# Reading a minibinder interface on a deoxycytidine deaminase

The surface this binder covers on deoxycytidine deaminase from Halobacteria takes in a helix near the target's N-terminus, the face of several strands, and a short helix with its neighboring loops. The binder has 65 residues, with two helices joined by a long loop and followed by a tail. The structures and binding outcomes described here all come from computation, and none has been measured.

Target sequence: MSLTTATVALQNVFQSGASVADHLRPHDDESLADDQIQPNGVDLTVDAVFEPVEPGRIDTDGKRVGERRRVDPDPDEDGELLYWLEPGGYVVRYGEVITVPADHVGFVLPRSTLLRNGCTLETAVWDAGYEGRGEGLLQVHHPIEIRPGARVGQFLLSSADHDGGYTGEYQGEHTGDGRDGE

Starting binder: MSIVEQMILAVQEMIRRNDEEDDDDDEDEGFNGGLSNHALRRFLAYFERLKYKEDNGIPFSFKDH

Computed backbone of the complex, before any changes:
């Protein structure tokens, strides 16, 4: 395995953070902060936190998402807002609007600071053509304090050929070989 | 080389770069901008599962969100 081959694959597959930044914008600001732009991606921030409050249901022929409520941050000793999260599952809404260009796929990975503090963020896949504010599952296993606007995940953008090669349809395994049953 | 194979190589290189750098008490993110090898190995495992499908002619797609 050649370091040159692996370096070329990395450069060809994942866009630089500066390039990824062209596809993200803060929902309520004009530009990303400089410290969000990383070598291979862009950090995503916390804008809102939700807590499920009713059970959901998954049947063989239907489903229901349980109700959730917004978690309000509380002032700390200096009067600045802070999320004080007890262990549990939460939904985080990111502060960024994400656009995935054609022939690309996006990924969200948790930053190591979450993992080191007993939390994780569900890895997510974002399809070409998506535009919107994403949400992620934050799993809290030990109490944690999170500042609104803190960086919790990183968005990576990769080229992908949705129309070429050997790909399955949505759900994957039981319809034709490749697109449209090929 | 398929895109899945390229993704595997890319993530392996990211992991290798973390192993060469200071440990993760370095707050400056290094080459991977604060992504740990734990997260990257889970990412790698995802692509390895896609590679298995590719090698065996099983249809696949990237996971919808």
């Amino acid at each position: 395995m050649s370091l040159t081959t692996a370096t070329v694959a990395l450069q060809n597959v994942f866009q630089s953070g500066a390039s990824v930044a062209d596809h993200l914008r803060p929902h309520d600001d004009e530009s990303l902060a400089d410290d969000q732009i990383q070598p291979n991606g862009v950090d995503l921030t916390v804008d809102a936190v939700f807590e499920p409050v009713e059970p959901g249901r998954i049947d063989t022929d239907g489903k229901r998402v349980g109700e959730r409520r917004r978690v309000d941050p509380d002032p700390d000793e200096d009067g600045e807002l802070l999320y004080w999260l007890e262990p549990g599952g939460y939904v985080v809404r990111y502060g960024e609007v994400i656009t995935v260009p054609a022939d690309h796929v996006g990924f969200v990975l948790p930053r190591s600071t979450l993992l080191r503090n007993g939390c994780t963020l569900e890895t997510a896949v974002w399809d070409a053509g998506y535009e919107g504010r994403g949400e992620g599952l934050l799993q809290v296993h030990h109490p944690i304090e999170i500042r609104p606007g803190a960086r919790v995940g990183q968005f990576l953008l990769s080229s992908a050929d949705h129309d070429g090669g050997y790909t399955g349809e949505y759900q994957g395994e039981h319809t034709g070989d490749g697109r449209d049953g090929e | 080389m398929s895109i899945v194979e390229q993704m595997i190589l890319a993530v392996q290189e990211m992991i290798r770069r973390n192993d060469e750098e200071d440990d993760d008490d370095d707050e400056d993110e290094g080459f991977n901008g604060g992504l740990s090898n734990h997260a990257l190995r889970r990412f790698l495992a995802y692509f390895e599962r896609l590679k298995y499908k590719e090698d065996n002619g099983i249809p696949f797609s990237f996971k919808d969100h």

Each variant carries one substitution and is compared with the parent, the best design up to that point.

## The long loop and the first helix

What happens if the binder's Gly33, whose backbone hydrogen-bonds to the target's Gln154, changes to Leu? The variant comes out behind in the prediction, and it cannot be placed on the target with confidence. Glycine allows backbone angles that other residues resist, so leucine may distort or crowd the loop.

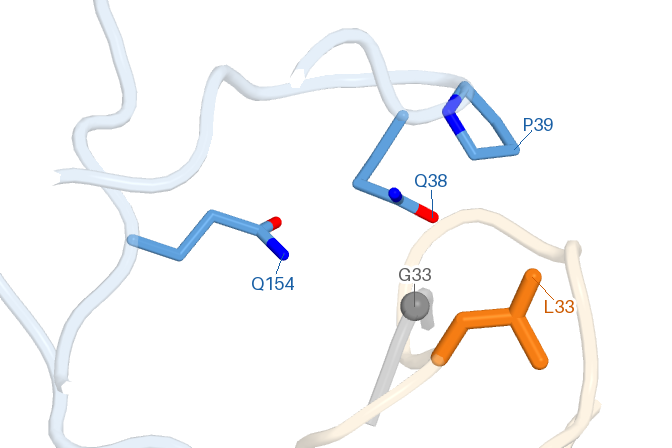
Gly33 to Leu near the target's Gln38, Pro39 and Gln154, with the old side chain gray, the new one orange and target residues blue. Only one of the repeated predictions is pictured each time, with dashes for its possible hydrogen bonds; a bond that most other predictions lack is treated as absent in the text.

In the binder's first helix, Met7 rests on the target's Phe107, so how does Met7 to Ile fare? The prediction puts it behind the parent. Ile7 lies against the target's Val13 instead, which loses its contact with the binder's Ala10. A shorter, branched side chain may suit this spot less well than a long, flexible one.

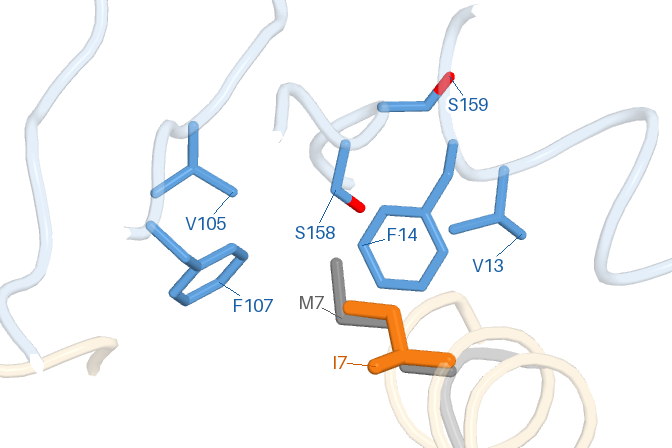
Met7 to Ile among the target's Val13, Phe14, Val105 and Phe107.

The binder's Gly34 hydrogen-bonds through its backbone to the target's Ser112. What follows from Gly34 to Gln? This variant falls behind in the prediction. Gln34 keeps those bonds, touches the target's Asp43 and hydrogen-bonds to its Arg111. However, the backbone bonds from binder Phe31 to target Asn40 and from binder Gly33 to target Gln154 disappear, as does a salt bridge from binder Asp24 to target Arg116. Fitting in a side chain seems to rearrange the loop at a cost the new contacts do not repay.

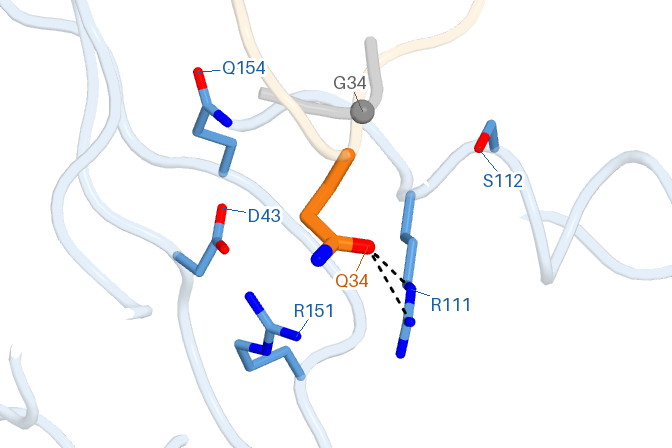
Gly34 to Gln with the target's Asp43, Arg111, Ser112 and Gln154.

Does Glu29 to Gln matter, at a binder loop position with no lasting target contact? The two designs come out about level in the prediction. Gln29 finds no steady partner either, suggesting that the charge here contributes little.

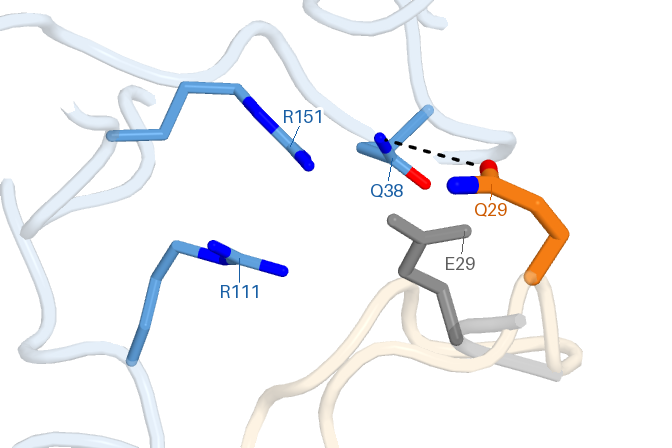
Glu29 to Gln near the target's Gln38, Arg111 and Arg151.

The binder's Leu35 sits against the target's Leu109 and Gln154. Where does Leu35 to Asp land? It lands far behind in the prediction, with no reliable bound arrangement. The likely reason is that a charged group pays heavily to shed its water beside a hydrophobic patch, while the leucine's packing is lost.

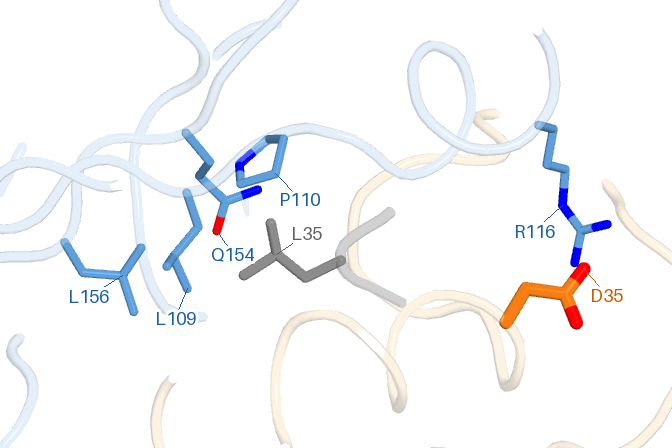
Leu35 to Asp, laid onto the earlier design's pose, with the target's Leu109, Pro110, Gln154 and Leu156.

## The tail and the first helix

In the binder's tail, Phe60 only grazes the target's Tyr166 and Thr167, so what does Phe60 to Thr do? The variant comes out behind in the prediction. Thr60 holds no steady target contact, and the binder's Met7 leaves the target's Phe107. The ring may help organize the binder itself, since its slight touch on the target explains little.

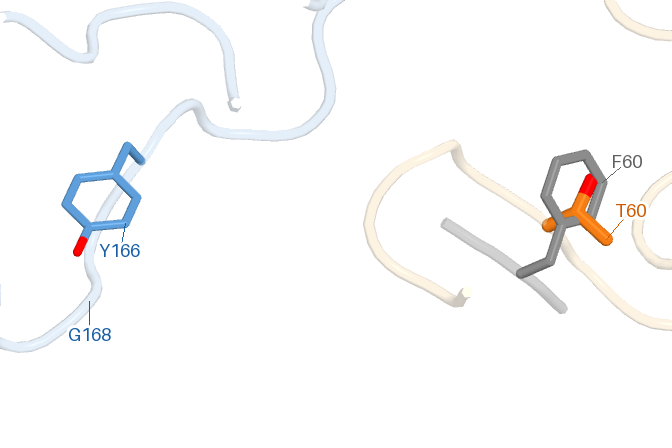
Phe60 to Thr near the target's Tyr166 and Gly168.

What about Gln12 to Ala, where the binder's first helix just brushes the target's Met1? The prediction is essentially unchanged. Ala12 makes no regular contact, and the salt bridge from binder Asp24 to target Arg116 is lost. Neither that bridge nor the glutamine appears essential.

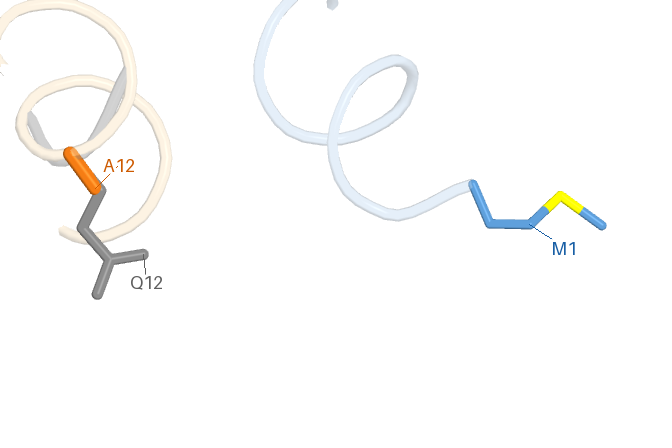
Gln12 to Ala beside the target's Met1.

How does the binder take Phe60 to Leu, a hydrophobic replacement for the ring that skims the target's Tyr166 and Thr167? It trails the parent in the prediction. Leu60 does not settle on the target, and the contact between binder Met7 and target Phe107 again goes missing. Hydrophobic character alone seems insufficient, which points toward size or ring shape.

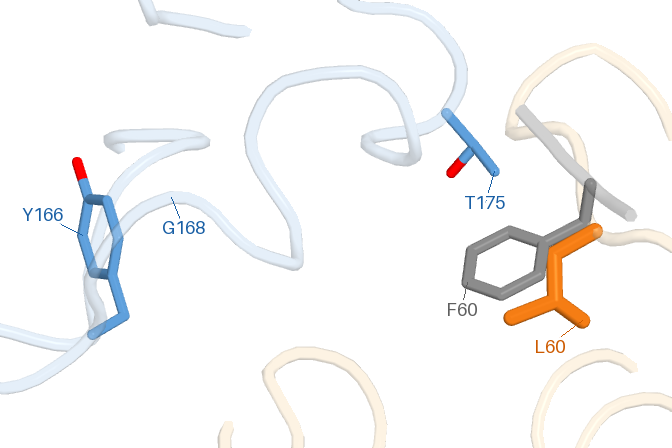
Phe60 to Leu near the target's Tyr166, Gly168 and Thr175.

The binder's Phe62 lies on the target's Val105 and Phe107. What comes of adding a hydroxyl, Phe62 to Tyr? This variant comes out ahead in the prediction and becomes the parent. Tyr62 keeps the target's Val105 but trades Phe107 for Ala160.

The first helix changes its contacts too: binder Ile3 meets target Ala160 and Asp161, and binder Gln6 meets target Ala9. Binder Met7 leaves target Phe107, so that contact is evidently dispensable, and binder Ala10 and Glu13 each lose a contact. Tyrosine may suit the boundary between hydrophobic strands and a more polar loop, though no hydrogen bond from its hydroxyl is seen.

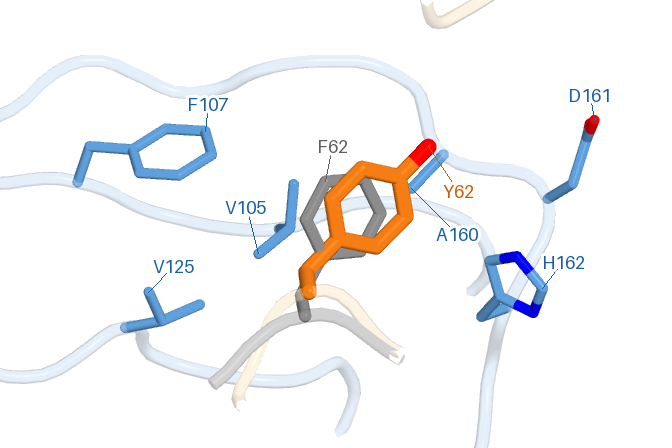
Phe62 to Tyr with the target's Val105, Phe107, Ala160 and His162.

With Tyr62 in place, what is the effect of Ala10 to Ile, where the binder's methyl group meets the target's Leu10 and Phe14? The prediction places it far behind, and no trustworthy pose emerges. The helices probably approach too closely here to admit a bulky, branched side chain.

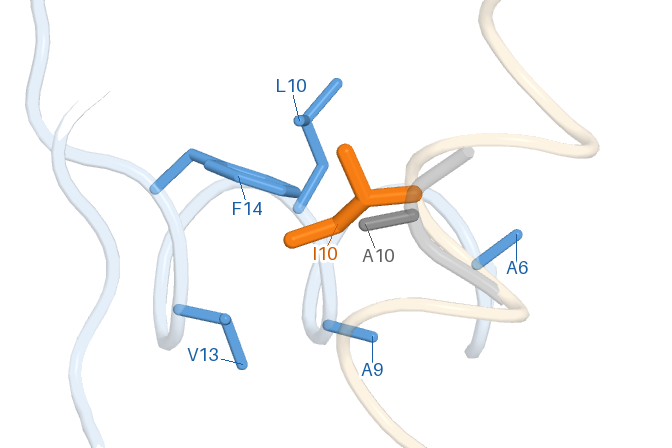
Ala10 to Ile, laid onto the earlier design's pose, facing the target's Leu10, Val13 and Phe14.

In this parent, the binder's Met7 rests on the target's Val13. How does Met7 to Gln compare? It moves ahead in the prediction and is carried forward with Tyr62. Gln7 still touches the target's Val13 and adds hydrogen bonds to Ser158 and the backbone of Ser159, while binder Glu13 regains target Leu10. Glutamine plausibly keeps methionine's reach while supplying a polar tip, and the isoleucine tried earlier offers neither.

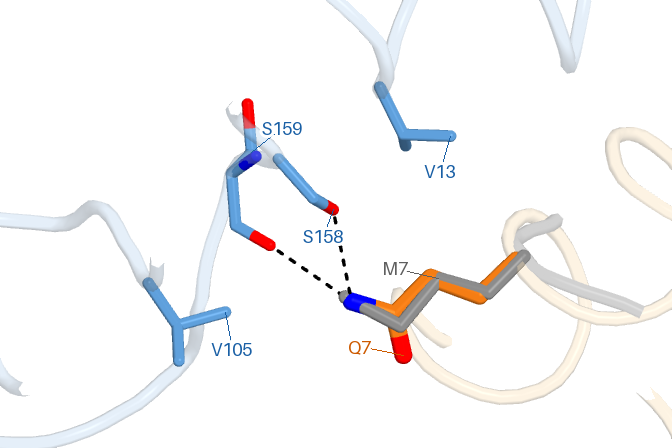
Met7 to Gln with the target's Val13, Ser158 and Ser159.

## The margins of the interface

Does lengthening the binder's Asp25 to Glu change anything, given that the aspartate has no steady target partner? The variant is roughly even with the parent in the prediction. Glu25 also stays unengaged, so the extra length appears to buy nothing.

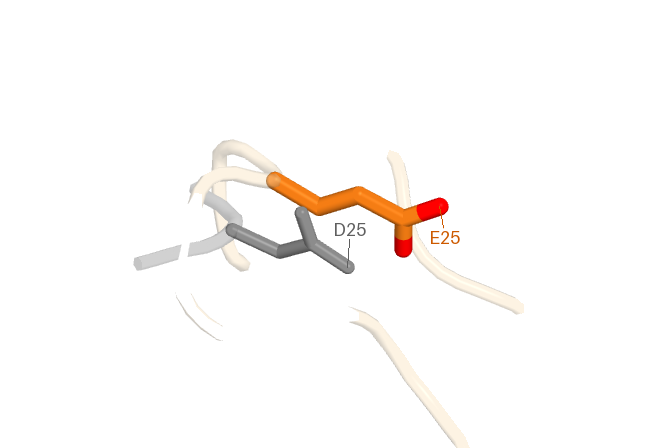
Asp25 to Glu, with no target residue close enough to draw.

And Asp22 to Glu, at another binder loop position without a regular contact? Again the prediction hardly moves. The glutamate keeps the charge and finds no partner, as would be expected of a residue facing solvent.

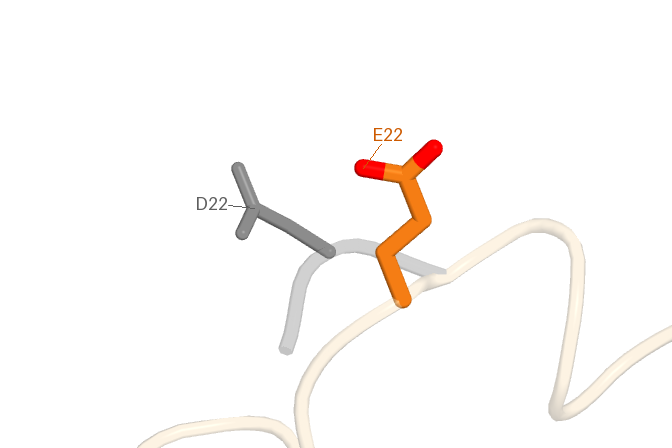
Asp22 to Glu, with the old binder laid onto the new pose and no target residue near enough to show.

The binder's Phe60 has no persistent target contact in this parent, so what does Phe60 to Trp bring? It comes out about level in the prediction and is not kept. Trp60 reaches the target's Gly164 and Gly165, to no clear benefit. Alongside the threonine and leucine results, obtained on an earlier parent, this suggests that a large aromatic ring matters more here than direct contact.

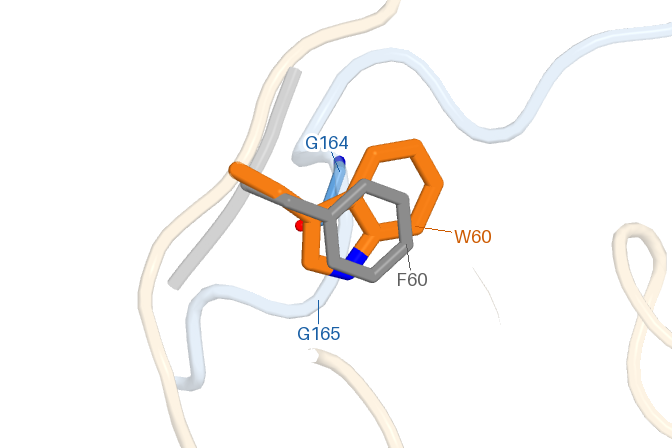
Phe60 to Trp beside the target's Gly164 and Gly165.

What of Val4 to Ile, at a position in the binder's first helix that makes no steady target contact? The prediction scarcely separates the two. Ile4 remains clear of the target, and the added carbon seems simply to be tolerated.

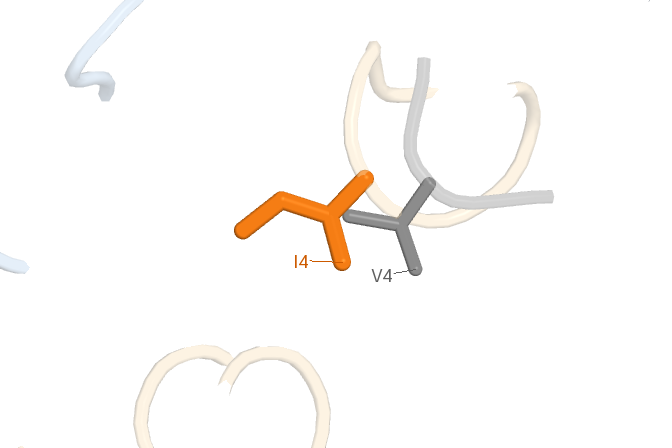
Val4 to Ile, with no target residue within drawing range.

## The loop over the strands

The binder's Leu35 now touches the target's Leu109, Gln154 and Leu156. What does Leu35 to Ala do? The variant comes out behind in the prediction. Ala35 retains only the target's Leu109. Binder Phe31 also loses target Leu10 and Asn40, and binder Met14 loses target Asn40. Leucine probably both fills this patch and steadies the loop, which would explain why alanine falls short and the charged aspartate fares so poorly.

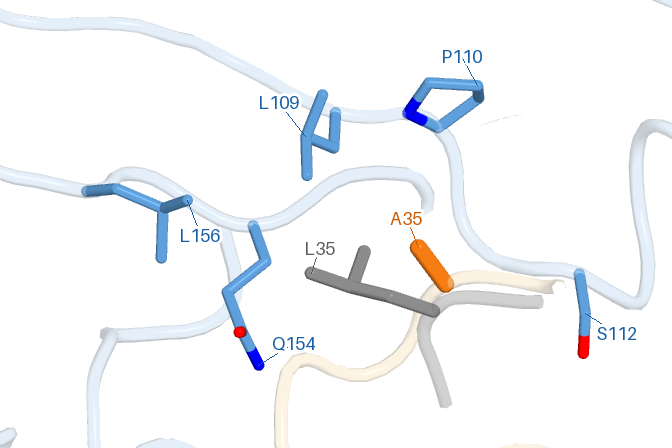
Leu35 to Ala with the target's Leu109, Gln154 and Leu156.

## What the target asks of a binder

The best design overall combines Phe62 to Tyr with Met7 to Gln. It comes out far ahead of the start in the prediction, with a confidently modelled interface.

Final binder: MSIVEQQILAVQEMIRRNDEEDDDDDEDEGFNGGLSNHALRRFLAYFERLKYKEDNGIPFSYKDH

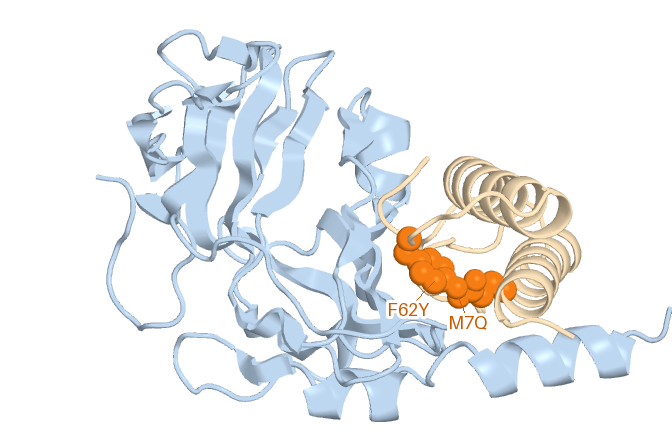
The final complex, with the target pale blue, the binder pale orange and the side chains that differ from the start as orange spheres.

The predictions favor a closely fitted hydrophobic center. On the binder, that means a small residue at position 10 against the target's Leu10 and Phe14, and leucine at 35 against the target's Leu109, Gln154 and Leu156. The binder's Met14, Phe43 and Phe47 also cover the target's Phe14, though none of the three is varied here. Glycines at binder positions 33 and 34 appear to keep the loop's backbone within bonding reach of the target's Gln154 and Ser112.

At the edge, the predictions favor binder Gln7, whose polar tip reaches the target's Ser158 and Ser159, and binder Tyr62, which lies by the target's Val105, Ala160 and His162. Binder position 60 seems to need a large aromatic ring, while positions 4, 12, 22, 25 and 29 tolerate the modest substitutions tried. The predictions argue against bulk at binder positions 10, 33 and 34, isoleucine at 7, a smaller nonaromatic residue at 60, and a small or, above all, negatively charged side chain at 35.